# Recognition of TusB by an antibody Fv

The target was the sulfurtransferase complex subunit TusB from Pseudomonadota: MTLHLLSRMIETREVAALLNATLRPGDTCLFIQSGVYLAVNNRFGELFSSPVSETVNFRALADHVSARGLSDLLAPKIHTIDYTEFVTLSAENDKCITW

The starting Fv, numbered sequentially along each chain, was: VH: QVQLVQSGAEVKKPGSSVKVSCKASGGSISESFISWVRQAPGQGLEWMGWIFRLIDQTNYAQKFQGRVIITADESSNTAYMELNSLKSEDTAVYYCAKNPEYYMGSPSSSGDERSDIWGQGTMVTVSS VL: DIVLTQTPLSLPVSLGDQASISCRSSQSLVNSRGNTFLHWYLQKPGQSPKLLIYKVSNRASGVPDRFSGSGSGTDFTLKISRVEAEDLGVYFCSQDLQNPESTFGAGTKLELK

Modelled complex:
């Protein structure tokens, strides 16, 4: 399984399409840094509308969400994690891709 | 291809500090764990700590807590390890390394194979 | 604290020999999801360490298939089926069960008789 780190805004259709084509069932998308803005309700729904996204785990790094004042704005599917959980997640996945 | 290049050898007196640099080329220093490991002459490997800039975290081995400071500068693509209050026991080769348990790729990467990247090492000699 | 004990500390061989190096952990290296965080490194004379085997039995990129890793829980073995001159050096086992904090074994020196 793959961990997808979403560390910045996805501003082109090509990158969004590639991300969605790369996702596999059981993968995890983790929003960090300015990428947490993709986890807010309207943007999240626009970006992750493909059927495979229903089988993907969505996480956001709590400190990065809170630092940007986004805690109450996350899409319902997003669960926050701390850095300890991130380290575990990174070590347990077969590979990690940074977007 | 990612490379890590470290600063040159240093000779230090007890009680002083050393700051070793680790410059990355061919990849970002910020998008992986950068670990610091040392090796005293004729001895084994000793992990000192790591930094991962994307998650804003640094972690130190308990033995070095309070004496070591690990930082990274994204603009120069360089990590640093500073060891304070040097003792003769701190004489060692100091390595930076990209974490081997975590493969960081781009969307265009086709490989799923793991490979570590180590700096060449920096000899620090602490003597009167 | 997780202690790794390597045996032997020195392993004299002839080229073409089989070699076997043991690493024992003071506690299980298996996490709650069934992953085992035991790795092997080779440090050739005058060089930086290099990853050889990760998670017990997986060869790192570019590592020849004469290297194999095995074991479970607390007892692990690295085998070299036919030792070549480029295999000489010091072998370290390592663990990072409490990711990514690492500890290393003391090393096993593979050297010519």
């Amino acid at each position: 399984m793959t961990l997808h780190l979403l560390s910045r805004m996805i501003e082109t259709r090509e990158v969004a399409a590639l991300l969605n084509a790369t996702l596999r069932p059981g993968d995890t998308c983790l929003f960090i840094q300015s990428g947490v803005y993709l986890a807010v309700n309207n943007r999240f729904g626009e970006l992750f509308s493909s059927p495979v996204s229903e089988t993907v785990n969505f996480r956001a790094l709590a400190d990065h969400v809170s630092a940007r004042g986004l805690s109450d704005l996350l899409a319902p599917k997003i669960h926050t994690i701390d850095y300890t959980e991130f380290v575990t997640l990174s070590a347990e996945n077969d590979k990690c891709i940074t977007w | 291809q990612v490379q890590l290049v470290q600063s040159g050898a240093e000779v230090k007196k007890p009680g002083s500090s050393v700051k070793v640099s680790c410059k990355a080329s061919g990849g970002s220093i910020s998008e992986s764990f950068i670990s610091w490991v040392r090796q005293a002459p004729g001895q084994g490997l000793e992990w000192m700590g790591w930094i991962f800039r994307l998650i804003d975290q640094t972690n130190y081995a308990q033995k070095f807590q309070g004496r070591v400071i690990i930082t990274a500068d994204e603009s120069s693509n360089t990590a640093y390890m500073e060891l304070n209050s040097l003792k003769s026991e701190d004489t060692a080769v100091y390595y930076c390394a990209k974490n081997p348990e975590y493969y960081m790729g781009s969307p265009s990467s086709s490989g799923d194979e793991r490979s570590d990247i180590w700096g060449q090492g920096t000899m620090v000699t602490v003597s009167s | 604290d997780i202690v790794l004990t390597q045996t032997p500390l020195s392993l004299p061989v002839s080229l073409g020999d089989q070699a076997s190096i043991s690493c024992r952990s003071s506690q299980s290296l298996v996490n709650s999801r069934g992953n085992t965080f035991l790795h092997w490194y080779l440090q050739k004379p005058g060089q930086s360490p290099k990853l050889l085997i990760y998670k017990v039995s997986n060869r790192a990129s570019g590592v020849p298939d004469r290297f194999s890793g095995s074991g479970s829980g607390t007892d692990f073995t690295l085998k070299i089926s036919r030792v070549e001159a480029e295999d000489l050096g010091v072998y370290f086992c390592s663990q990072d069960l409490q990711n990514p904090e690492s500890t290393f074994g003391a090393g096993t020196k593979l050297e010519l008789k």

All structures and outcomes described here were computed predictions rather than measurements.

1. Introducing light-chain N35P+N99V gave looser predicted binding than that of the starting design. N35 in CDR-L1 had grazed target E92, and N99 in CDR-L3 had rested against target V87. The candidate could not be placed reliably on the target, so contacts could not explain the loss, and neither swap could be singled out. Both were dropped.

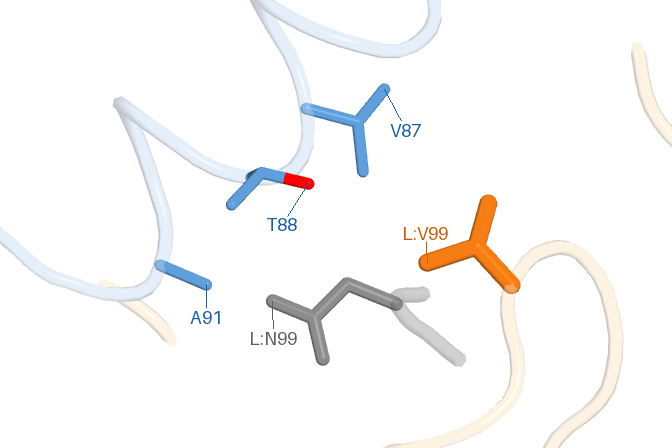
Light-chain N99V is laid onto the earlier pose near target V87, T88 and A91, with the old side chain gray, the new one orange and target residues blue. Only one of the repeated predictions is pictured each time, with dashes for its possible hydrogen bonds; the discussion ignores those that don't recur across predictions.

2. In the light-chain P100R variant, modelled binding was stronger than in the starting design. The CDR-L3 proline had only brushed target V87. Arginine lay against target V87 and A91 and hydrogen-bonded to both the side chain and backbone of S90. Its long aliphatic stem and polar tip apparently suited this mixed helical surface, outweighing the loss of backbone hydrogen bonds between CDR-H3 and target C96 and T98. The swap was kept.

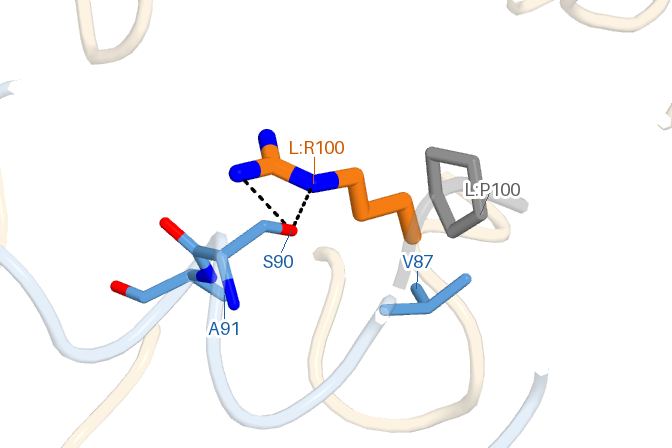
Light-chain P100R is shown with target V87, S90 and A91.

3. Per the model, heavy-chain Y102F probably enhanced recognition over the best design so far. The CDR-H3 tyrosine had contacted target S90 and C96 and hydrogen-bonded to S90. Phenylalanine retained only the C96 contact, while heavy-chain L54 gained packing against target S7 and Q33. The hydroxyl may have been dispensable because light-chain R100 already gave that serine a partner. This swap was also carried forward.

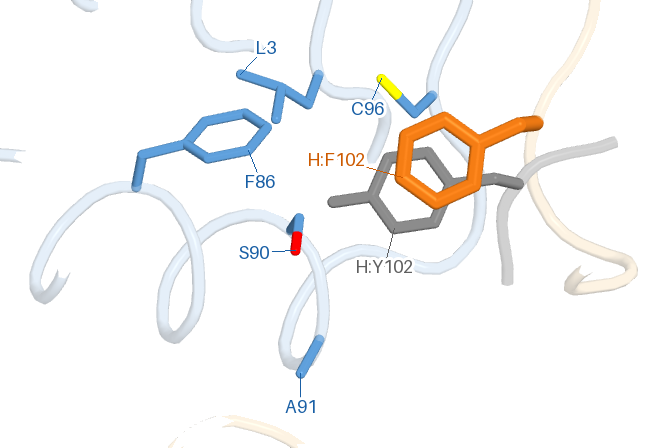
Heavy-chain Y102F is shown with target L3, F86, S90, A91 and C96.

4. Carrying heavy-chain E101V, the binder formed a weaker predicted interaction than the best design so far. The glutamate's backbone had hydrogen-bonded to that of target C96, whereas valine made no stable contact. Since the lost bond belonged to the main chain, the side chain probably acted indirectly, through the shape of CDR-H3. Glutamate stayed.

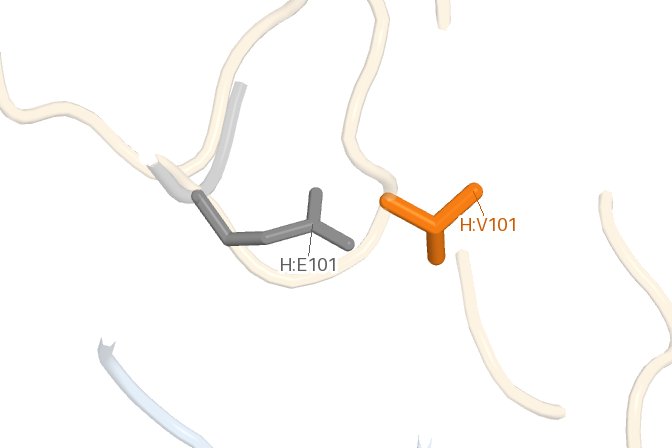
Heavy-chain E101V is shown with the old binder laid onto the new pose and no target residue near enough to draw.

5. With heavy-chain E101T introduced, computed binding was looser. Threonine also lost the backbone bond to target C96, and gains elsewhere, including a hydrogen bond from heavy-chain D56 to target H64, did not compensate. Both replacements removed a charge and added a β-branch, either of which might have disturbed the loop. The candidate was set aside.

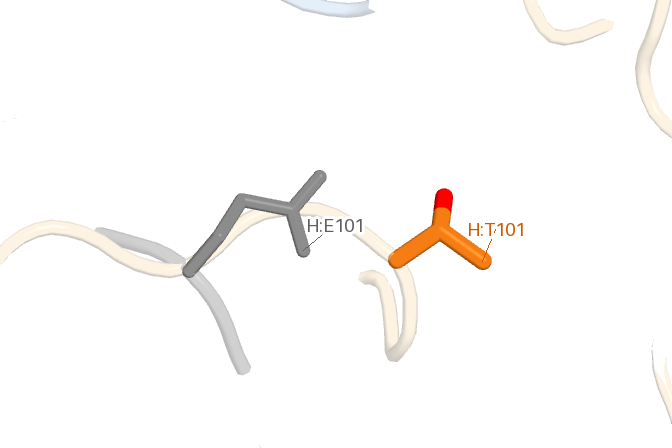
Heavy-chain E101T is shown with the old binder laid onto the new pose and no target residue within drawing range.

6. In the heavy-chain Y103G+S106T variant, the predicted association was weaker than in the best design so far. Y103 had leaned on target K95 and paired its backbone with target C96 and T98, but glycine merely skimmed C96. Heavy-chain position 106 made only glancing contact before and after. Losing the ring and loosening the backbone seemed the likelier cause, although the swaps were not separated. Neither was kept.

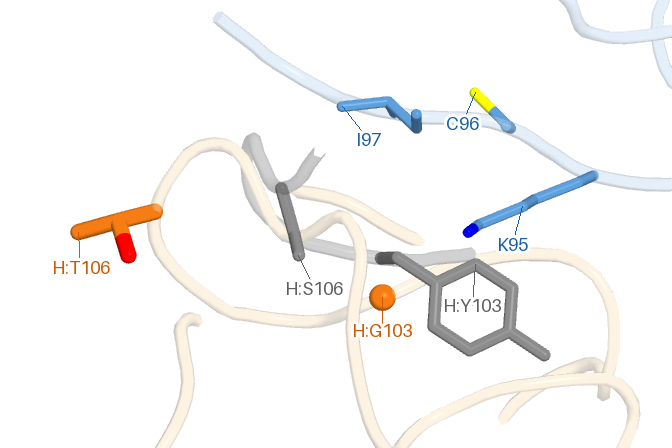
Heavy-chain Y103G+S106T is shown with target K95, C96 and I97.

7. According to the model, heavy-chain F33T + light-chain N99L probably impaired recognition severely. F33 in CDR-H1 had covered the hydrophobic target pair F86 and V87, while threonine held no lasting contact. The leucine met target F86, replacing the asparagine's faint contacts with T84 and V87, but the pose shifted and heavy-chain W50 left target V87. The pair was discarded.

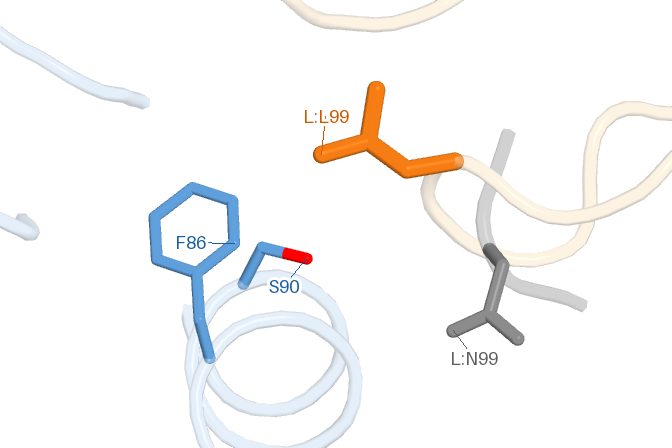
Light-chain N99L is shown near target F86 and S90, with the old binder laid onto the new pose.

8. Carrying heavy-chain F33V alone, the binder formed a far weaker modelled interaction than the best design so far. Valine, though hydrophobic, lost the contacts with target F86 and V87. The patch apparently required the reach and broad face of a ring, which would also fit the preceding result with threonine. Phenylalanine was retained.

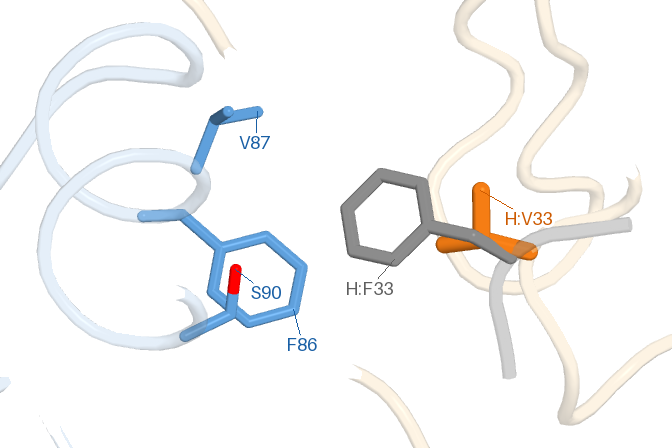
Heavy-chain F33V is shown with target F86, V87 and S90.

9. Introducing heavy-chain G105S + light-chain R100L loosened predicted binding. Serine only brushed target C96 to T98, without glycine's backbone bond to T98. Leucine preserved arginine's contact with target V87, but lost A91 and had no polar tip to offer S90. Either loss could have mattered, and both swaps were dropped.

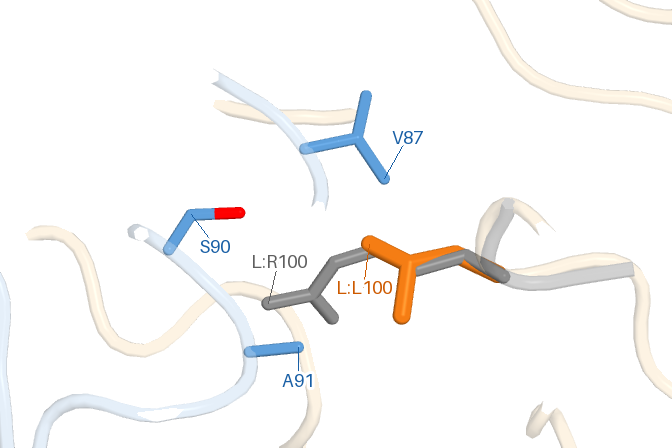
Light-chain R100L is shown with target V87, S90 and A91.

10. In the heavy-chain P107G variant, binding was predicted to be about as strong as in the best design so far. Proline had rested on target L18, and glycine found no steady partner, suggesting that this contact contributed little. The swap was not adopted.

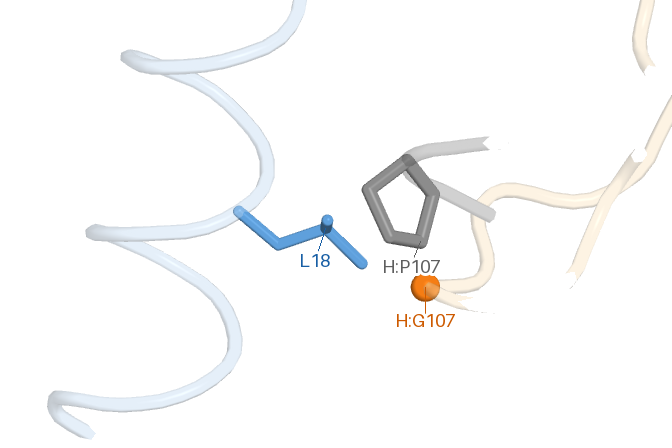
Heavy-chain P107G is shown near target L18, with the old binder laid onto the new pose.

11. Per the model, heavy-chain G105L probably impaired recognition. Leucine packed against target I97 but gave up the backbone bond to T98, and the salt bridge from heavy-chain E31 to target R8 also disappeared. The bulky side chain may have kept the loop from lying closely along the target strand. The candidate was rejected.

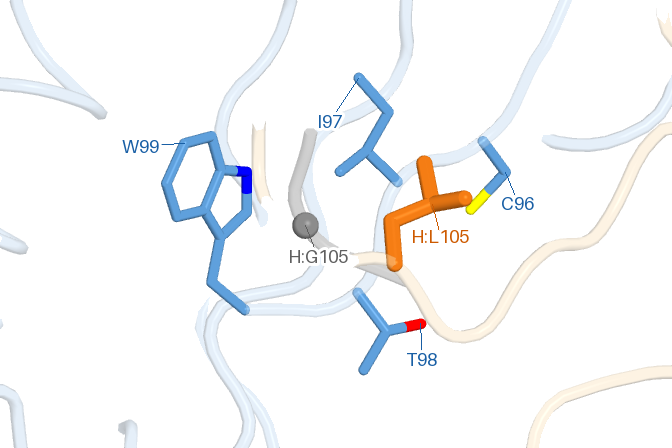
Heavy-chain G105L is shown with target C96, I97, T98 and W99.

12. Carrying heavy-chain M104A+G105A, the binder formed a stronger predicted interaction than the best design so far. Position 104 only grazed target I97 and T98 with either side chain. A105 kept the backbone bond to target T98 and added packing against W99. A methyl group plausibly added surface without upsetting the strand pairing, although removing the methionine could also have helped. Both swaps were carried forward.

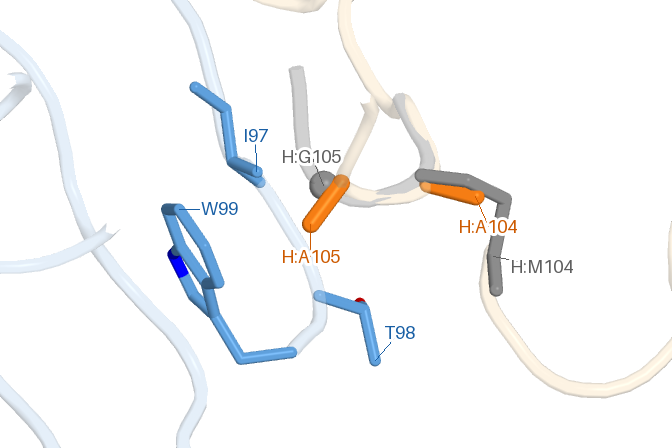
Heavy-chain M104A+G105A is shown with target I97, T98 and W99.

13. When light-chain R33D+F37L was introduced, computed binding became much looser. R33 had formed a salt bridge with target E92, and aspartate put a like charge there instead. Leucine scarcely reached target A91, on which F37 had rested. Light-chain N31 also lost its hydrogen bond to E92, and light-chain R100 its packing against A91. Repulsion and poorer packing may both have contributed, and neither swap was kept.

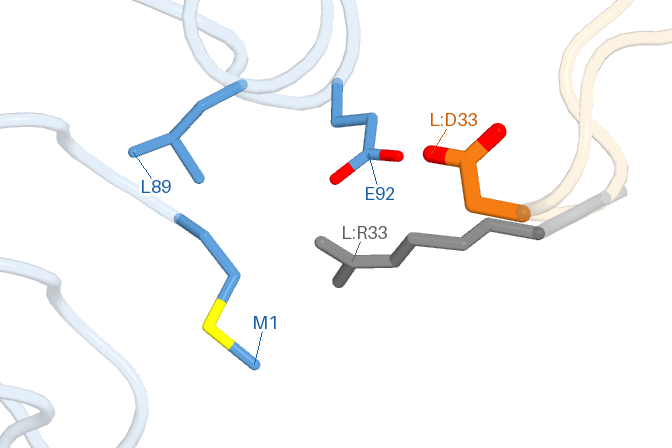
Light-chain R33D is shown with target M1, L89 and E92.

14. In the light-chain K55I variant, predicted binding was far weaker than in the best design so far. The CDR-L2 lysine had donated a hydrogen bond to the backbone of target A91, which an isoleucine side chain could not do. No reliable pose emerged, so this explanation remained tentative. Lysine stayed.

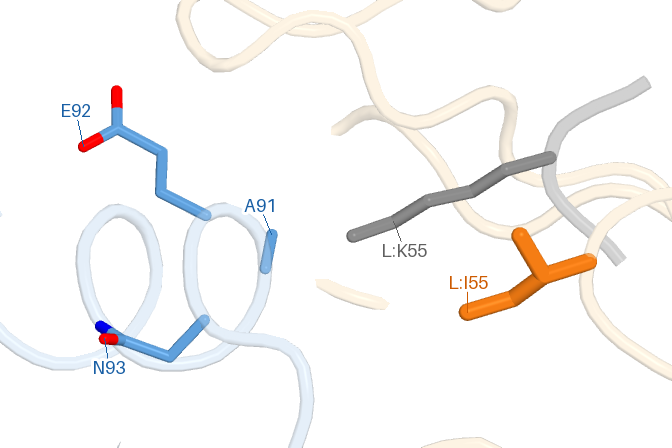
Light-chain K55I is shown with target A91, E92 and N93.

15. By the model's estimate, heavy-chain S106R + light-chain R100V probably impaired recognition greatly. Heavy-chain position 106 just brushed target L18 either way, whereas valine lost all of R100's contacts with target V87, S90 and A91. New packing elsewhere, on target L5 and T88, did not make up the difference. The light-chain swap was the likelier cause, though it was not tested alone. The pair was dropped.

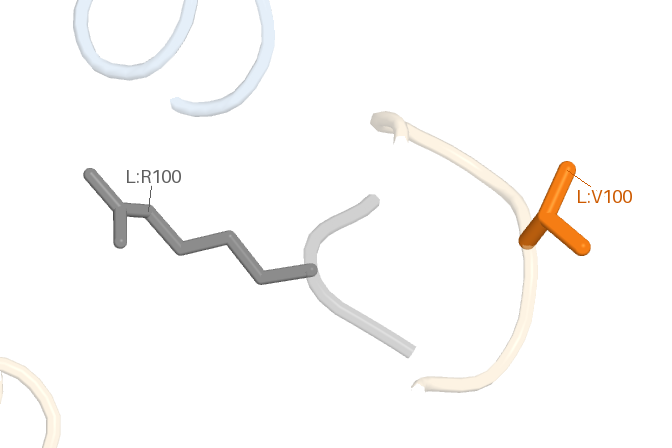
Light-chain R100V is shown with the old binder laid onto the new pose and no target residue close enough to draw.

The best design overall combined light-chain P100R with heavy-chain Y102F+M104A+G105A and was predicted to bind far better than the start, through a confidently modelled interface. Its sequence was: VH: QVQLVQSGAEVKKPGSSVKVSCKASGGSISESFISWVRQAPGQGLEWMGWIFRLIDQTNYAQKFQGRVIITADESSNTAYMELNSLKSEDTAVYYCAKNPEFYAASPSSSGDERSDIWGQGTMVTVSS VL: DIVLTQTPLSLPVSLGDQASISCRSSQSLVNSRGNTFLHWYLQKPGQSPKLLIYKVSNRASGVPDRFSGSGSGTDFTLKISRVEAEDLGVYFCSQDLQNRESTFGAGTKLELK

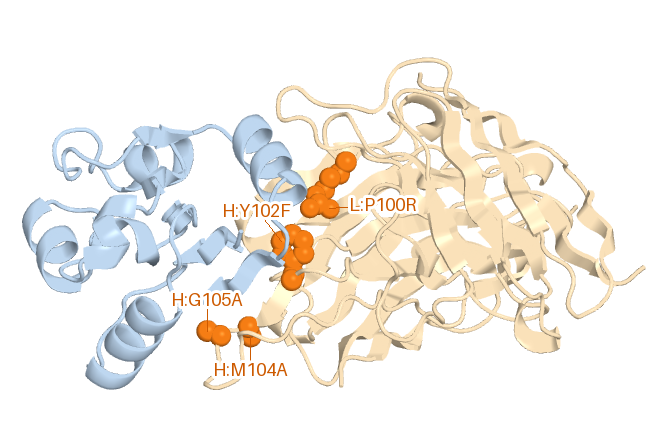
The whole final complex is shown with the target pale blue, the binder pale orange and the side chains that differ from the start as orange spheres.

On the target helix bearing F86 and V87, the predictions favored aromatic cover from heavy-chain F33, accompanied by W50 and F52, which were never varied. Around target S90 to E92, they favored long, positively charged hydrogen-bond donors at light-chain R33, K55 and R100, with light-chain F37 against target A91. Along the target strand from K95 to W99, they favored backbone pairing through heavy-chain E101, Y103 and A105, with phenylalanine rather than tyrosine at 102.

The predictions argued against a small side chain at heavy-chain 33, valine or threonine at heavy-chain 101, and bulk at heavy-chain 105. Candidates that placed glycine at heavy-chain 103, an acid beside target E92, or aliphatic residues at light-chain 55 or 100 also fared worse, though mostly in paired swaps. Added hydrophobic contact was not favored where the same residue surrendered a hydrogen bond to the target's backbone.